Substitutions in an antibody Fv against ribosomal protein bS6

The target was bacterial small ribosomal subunit protein bS6: MTKRRKKLKNYEVLTVFKASLDADEIDKNLSKIEENVNKFEGKIVKVEKIGRKKLAYDIQKFSDGYFVNQIVALPAEKVKEFRRMLKLNDNILRIMLLDITEKAAV

The starting Fv, numbered sequentially along each chain, was: VH: QVQLQQSGPGLVKPSQTLSLTCAISGDSILASFSTWNWIRQSPSRGLEWLGRILVIGLPRNDYALSVKSRITINPDTSKNQFSLQLNSVTPEDTAVYYCARILLEIDEFESIWGQGTLVTVSS VL: DIQMTQSPSSLSASVGDRVTITCRASQTVDENLAWYQQKPGKAPKLLIYAADTLESGVPSRFSGSGSGTDFTLTISSLQPEDFATYYCQQYRGYITFGQGTKVEIK

Every structure and effect on binding came from a computer model's assessment of the interface, not from measurement.

The first mutant, VH phenylalanine 33 to leucine, was predicted to be affinity-reducing. The ring had rested against target Leu14, Val16, Arg94, Ile95 and Met96, whereas leucine reached only Leu14 and Arg94. The smaller side chain probably underfilled this largely hydrophobic patch.

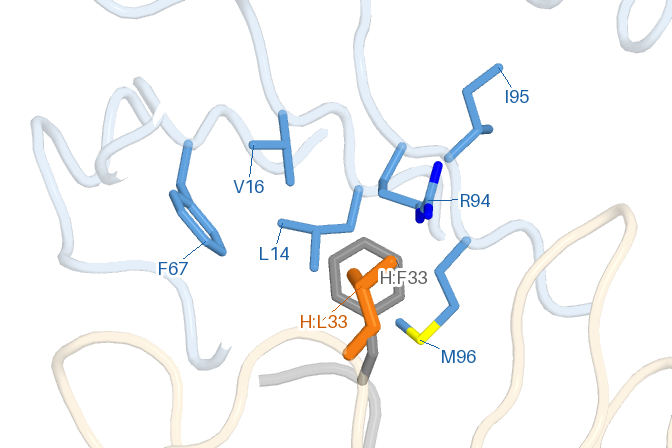
VH phenylalanine 33 (gray) to leucine (orange), with target residues including Leu14, Val16 and Met96 (blue). Here and below, any dashes link polar atoms that lie close in one sampled model; the text follows the consensus of the predictions, so the two can differ.

The second mutant combined VH leucine 54 to phenylalanine, VL tyrosine 91 to phenylalanine and VL glycine 93 to arginine. Predicted binding was weaker. VH Phe54 met target Met96 and Leu98, and VL Arg93 reached target Thr101, but the Fv shifted and VH Ile56 lost its packing, perhaps outweighing those gains.

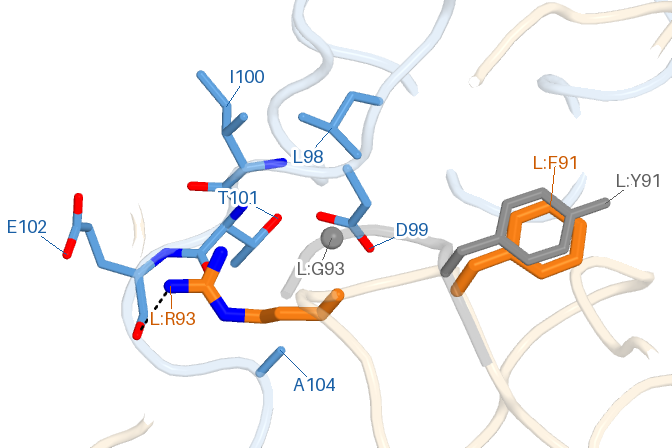
VL glycine 93 to arginine and tyrosine 91 to phenylalanine, with target Leu98, Asp99 and Thr101.

The VH isoleucine 56 to tyrosine mutant was expected to bind less avidly than the running best, still the starting design. Isoleucine had lain against target Glu12, Asn69 and Met96. Tyrosine met target Leu14 instead, suggesting that the ring fitted the original site poorly.

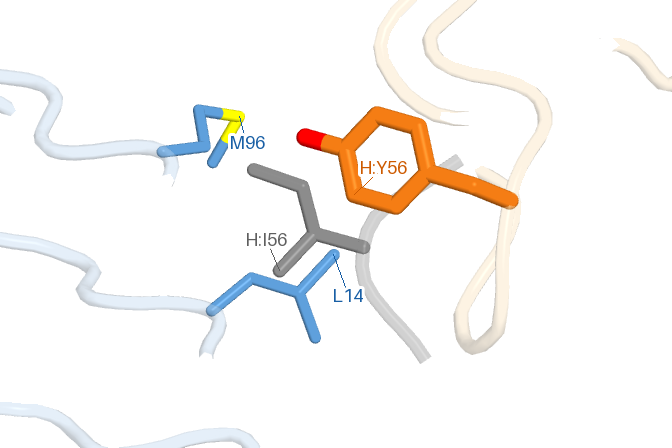
VH isoleucine 56 to tyrosine, with target Leu14 and Met96, the old binder overlaid on the new pose.

Together, VH leucine 54 to methionine, VH glutamate 105 to aspartate and VL arginine 92 to leucine were computed to be affinity-enhancing, and all were carried forward. VH Met54 made no lasting contact, and VH Asp105 preserved the salt bridge to target Arg94. VL Leu92 kept a backbone hydrogen bond with target Asp99, while giving up arginine's salt bridge to that residue and hydrogen bond to target Tyr11. It also removed a positive charge beside target Lys9. That relief may have helped, as may a new salt bridge from VL Asp30 to target Arg83, but no substitution was tested alone.

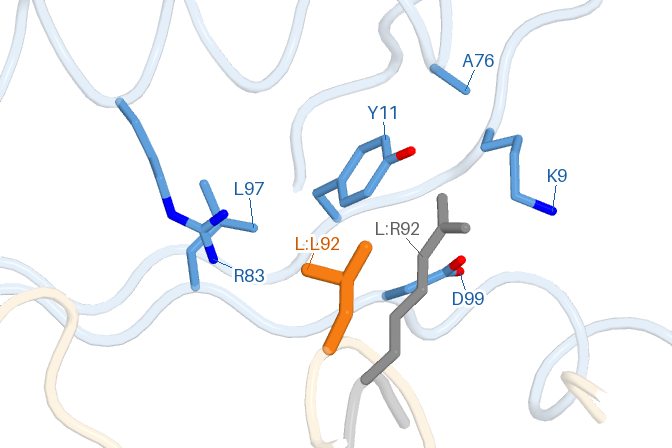
VL arginine 92 to leucine, with target Lys9, Tyr11 and Asp99.

After VH phenylalanine 33 to proline, arginine 60 to isoleucine and aspartate 105 to valine, modelled binding was far weaker. Proline only grazed target Met96, the salt bridges to target Glu12 and Arg94 disappeared, and the Fv moved. Losing hydrophobic and charged anchors together probably explained the large drop.

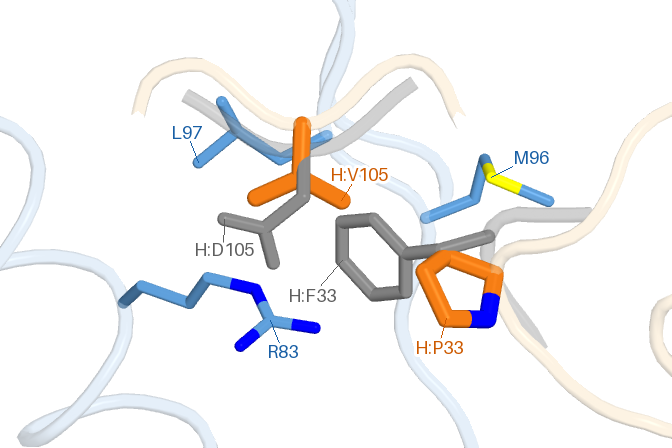
VH phenylalanine 33 to proline and aspartate 105 to valine, with target Arg83, Met96 and Leu97, the old binder overlaid on the new pose.

The VH isoleucine 106 to leucine mutant was predicted to bind less avidly than the running best. Both isomers packed against target Arg83, Lys87 and Ile95 and paired with the Ile95 backbone, so the contacts did not explain the difference.

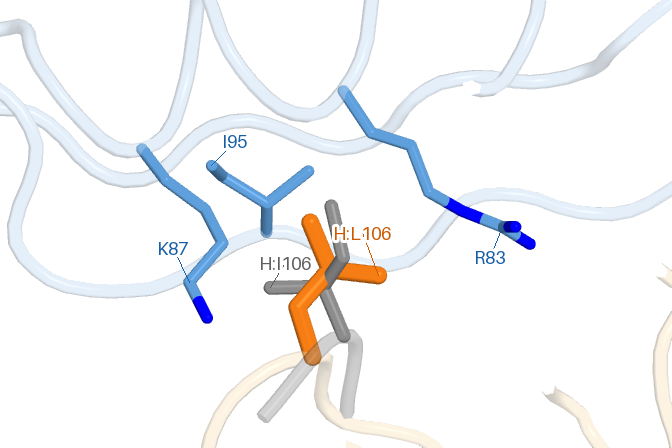
VH isoleucine 106 to leucine, with target Arg83, Lys87 and Ile95.

For VH phenylalanine 33 to tyrosine, VH arginine 52 to lysine and VL tyrosine 94 to lysine, the prediction was strongly affinity-reducing. VH Tyr33 retained the ring's packing and added hydrogen bonds to the target backbone, while VL Lys94 left target Lys103 for a salt bridge with target Glu102. However, VH Lys52 scarcely reached target Leu98, where arginine had packed, and VH Arg60 switched from target Glu12 to Glu48. Burying a hydroxyl may have been costly, but the size of the loss had no clear explanation.

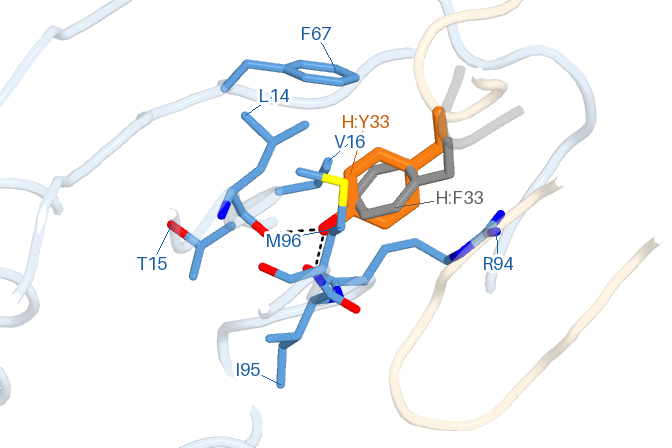
VH phenylalanine 33 to tyrosine, with target Leu14, Arg94 and Ile95.

Computed binding after VH arginine 52 to tyrosine, leucine 103 to tryptophan and aspartate 107 to glutamate was weaker. Tryptophan settled against target Arg94 and Met96, but tyrosine lost target Leu98, and the salt bridge from VH position 107 moved from target Lys87 to Arg83. The Fv shifted, and VH Ser32, Phe33 and Leu104 each lost packing, as though the added bulk had displaced them.

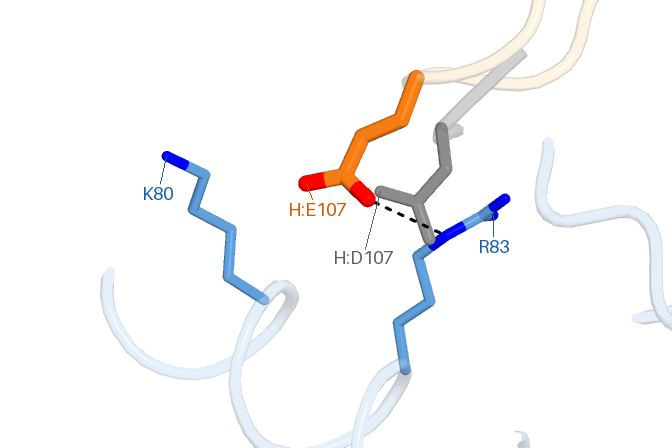
VH aspartate 107 to glutamate, with target Lys80 and Arg83, the old binder overlaid on the new pose.

A mutant with VH leucine 58 to methionine, VL threonine 28 to serine and VL tyrosine 94 to tryptophan was expected to bind about as well as the running best, and was not kept. The first two positions hardly engaged the target before or after, and tryptophan lay against target Lys103 as tyrosine had. Salt bridges from VH Asp62 and VL Asp30 were lost without apparent net cost.

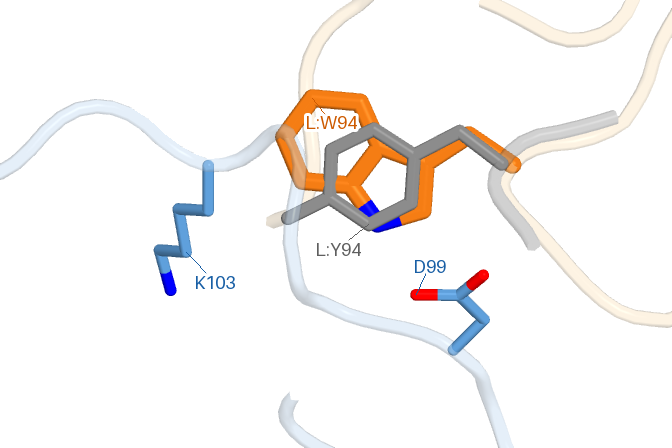
VL tyrosine 94 to tryptophan, with target Asp99 and Lys103.

VH leucine 104 to threonine, VL leucine 92 to tryptophan and VL glycine 93 to aspartate were together predicted to be sharply affinity-reducing. The Fv could not be placed reliably, so its new contacts were unknown. Threonine may have weakened the earlier packing against target Met96, and added bulk and negative charge may have been unwelcome beside target Asp99.

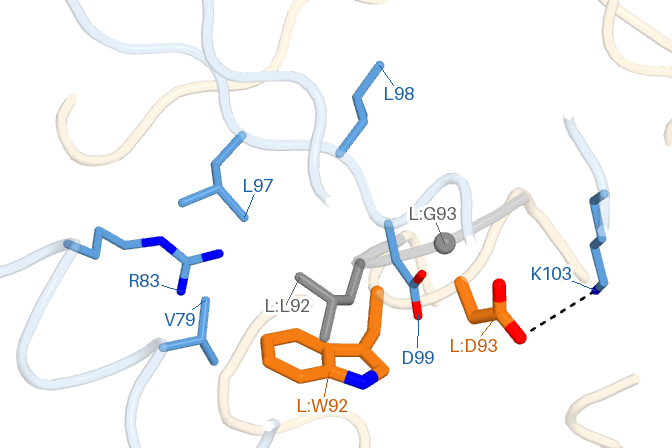
VL leucine 92 to tryptophan and glycine 93 to aspartate, with target Arg83, Leu98 and Asp99.

With VH leucine 58 to proline, leucine 104 to phenylalanine and glutamate 108 to methionine, predicted binding was weaker. Proline gained packing against target Asn69 and methionine against target Tyr57, while phenylalanine stayed on target Met96. These contacts left the decline unexplained.

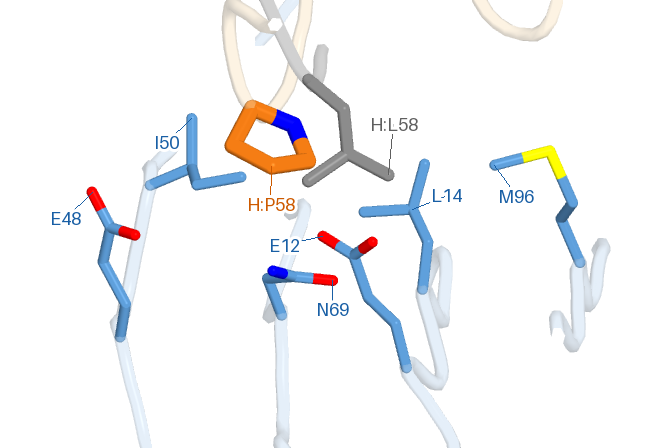
VH leucine 58 to proline, with target Leu14, Ile50 and Asn69.

The mutant carrying VH phenylalanine 33 to glutamine, VL leucine 92 to valine and VL tyrosine 94 to glutamate was expected to bind far less avidly than the running best. No trustworthy arrangement of the complex emerged. Polar side chains had replaced the rings that covered the target's Leu14 patch and Lys103, a plausible but unproven cause.

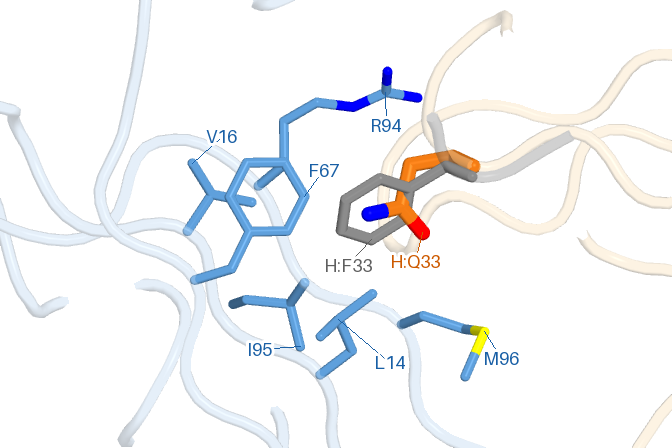
VH phenylalanine 33 to glutamine, with target Leu14, Val16 and Met96, the mutant overlaid on the earlier pose.

The single substitution VL aspartate 30 to phenylalanine was computed to be affinity-enhancing and joined the running best. It exchanged a salt bridge with target Arg83 for packing against target Val79. VH Ile106 also gained contact with target Met96, and VL Leu92 with target Asp99. Covering a hydrophobic spot on this helix was probably worth more than an ion pair competing with water.

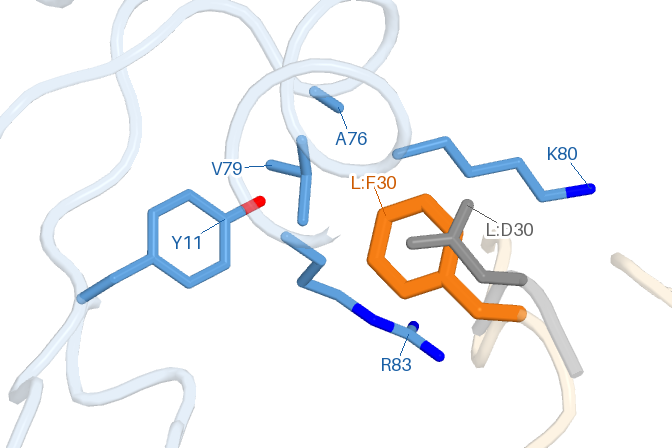
VL aspartate 30 to phenylalanine, with target Val79, Lys80 and Arg83.

Modelled binding after VH methionine 54 to leucine, VH isoleucine 56 to arginine and VL glycine 93 to asparagine was weaker. Leucine met target Met96, arginine formed salt bridges with target Glu12 and Glu48, and asparagine hydrogen-bonded to the backbone of target Asp99. Yet the salt bridges from VH Asp62 to target Lys103 and from VH Glu108 to target Arg94 were lost. The new polar contacts may not have repaid those losses and the cost of shedding water.

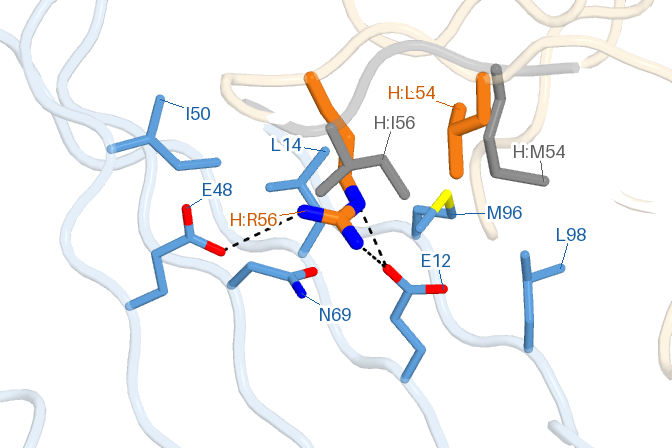
VH isoleucine 56 to arginine and methionine 54 to leucine, with target Glu12, Glu48 and Met96.

The mutant with VH serine 34 to isoleucine, glycine 57 to proline and leucine 104 to isoleucine was predicted to bind more avidly than the running best, and replaced it. Where glycine had only brushed target Ile50, proline nestled against target Leu14, Ile50 and Phe67, and may also have stiffened its loop. VH Ile104 kept the packing against target Met96 and Leu98. VH Ile34 made little contact, but nearby VH Ala31 now met target Ala56, and VH Ser32 hydrogen-bonded to the backbone of target Lys54 and Ala56. Both loops seemed better seated, though the credit belonged to the set.

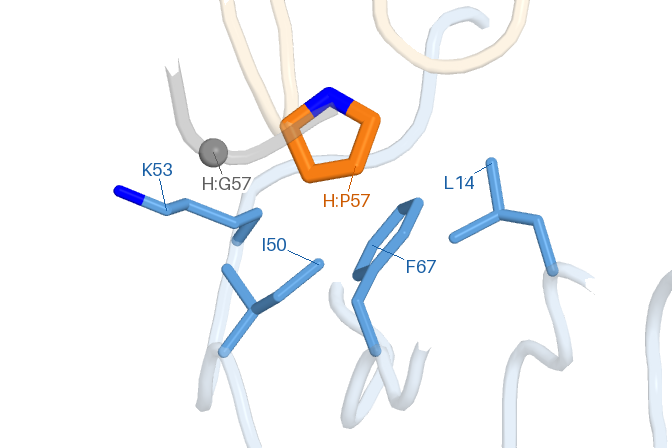
VH glycine 57 to proline, with target Leu14, Ile50 and Phe67, the old binder overlaid on the new pose.

For VH isoleucine 104 to leucine, VH glutamate 110 to arginine and VL tyrosine 91 to isoleucine, the prediction was affinity-reducing. Contacts at VH 104 and VL 91 were unchanged, but arginine lost glutamate's hydrogen bond to target Tyr57, and VH Met54 came away from target Leu14 and Met96. Either loss could have contributed.

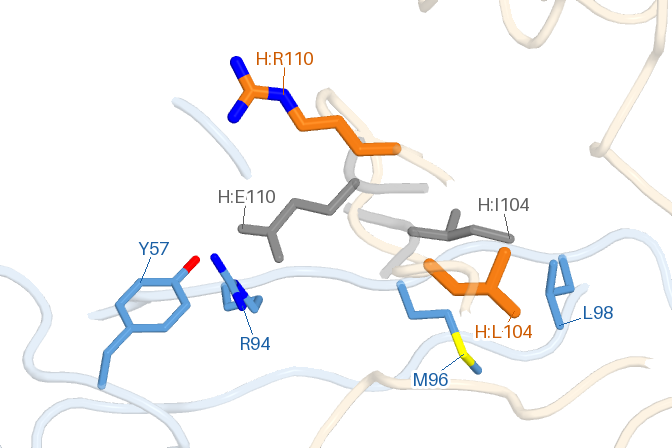
VH isoleucine 104 to leucine and glutamate 110 to arginine, with target Tyr57, Met96 and Leu98.

After VH alanine 31 to serine, serine 32 to asparagine and glutamate 108 to tyrosine, computed binding was weaker. VH Ser31 only skimmed target Ala56, and VH Asn32 kept the hydrogen bond to that residue but not to target Lys54. Tyrosine gave up the salt bridge to target Arg94 without finding a stable partner. These losses probably added up.

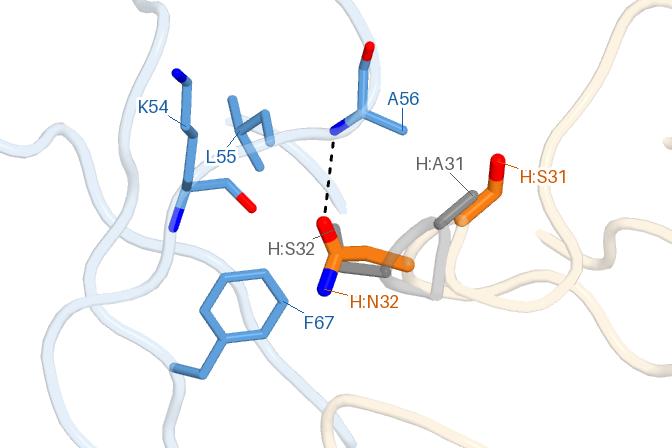
VH serine 32 to asparagine and alanine 31 to serine, with target Lys54, Ala56 and Phe67.

The overall best carried VH Ile34, Met54, Pro57, Ile104 and Asp105 with VL Phe30 and Leu92. Its interface was modelled with confidence, and its predicted binding was far stronger than that of the starting design.

Its sequence was: VH: QVQLQQSGPGLVKPSQTLSLTCAISGDSILASFITWNWIRQSPSRGLEWLGRIMVIPLPRNDYALSVKSRITINPDTSKNQFSLQLNSVTPEDTAVYYCARILIDIDEFESIWGQGTLVTVSS VL: DIQMTQSPSSLSASVGDRVTITCRASQTVFENLAWYQQKPGKAPKLLIYAADTLESGVPSRFSGSGSGTDFTLTISSLQPEDFATYYCQQYLGYITFGQGTKVEIK

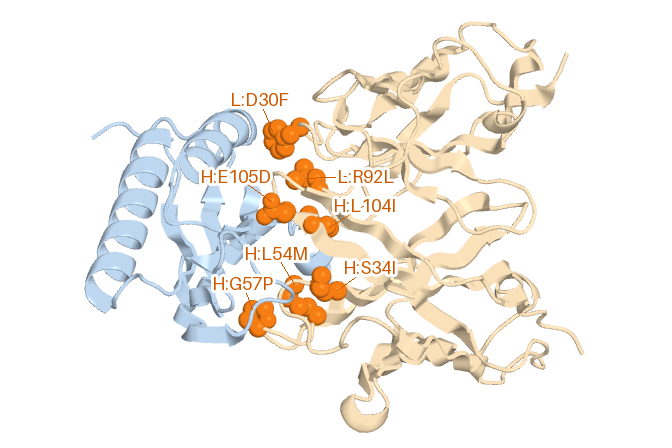
The final complex, with the target pale blue, the binder pale orange and side chains that differ from the start as orange spheres.

The predictions favored a binder that covered the target's hydrophobic strand residues, notably Leu14, Val16, Ile50, Phe67, Met96 and Leu98. Phenylalanine at VH 33 appeared central, supported by VH Met54, Pro57 and Ile104. Single substitutions favored isoleucine over tyrosine at VH 56, isoleucine over leucine at VH 106, and phenylalanine over aspartate at VL 30, against target Val79.

Around that core, the favored design matched charges: acidic VH 105 and 108 faced target Arg94, VH Asp107 faced target Lys87, and VH Arg60 faced target Glu12. Small residues at VH 31 and 32 fitted the target backbone around Ala56, and VH Glu110 hydrogen-bonded to target Tyr57. Uncharged VL Leu92 paired with the backbone of target Asp99, and an aromatic ring at VL 94 covered target Lys103. The predictions disfavored every mutant that replaced VH Phe33 or VL Gly93, although the glycine was never changed alone, and generally went against added bulk or charge that made new contacts while disturbing established ones elsewhere.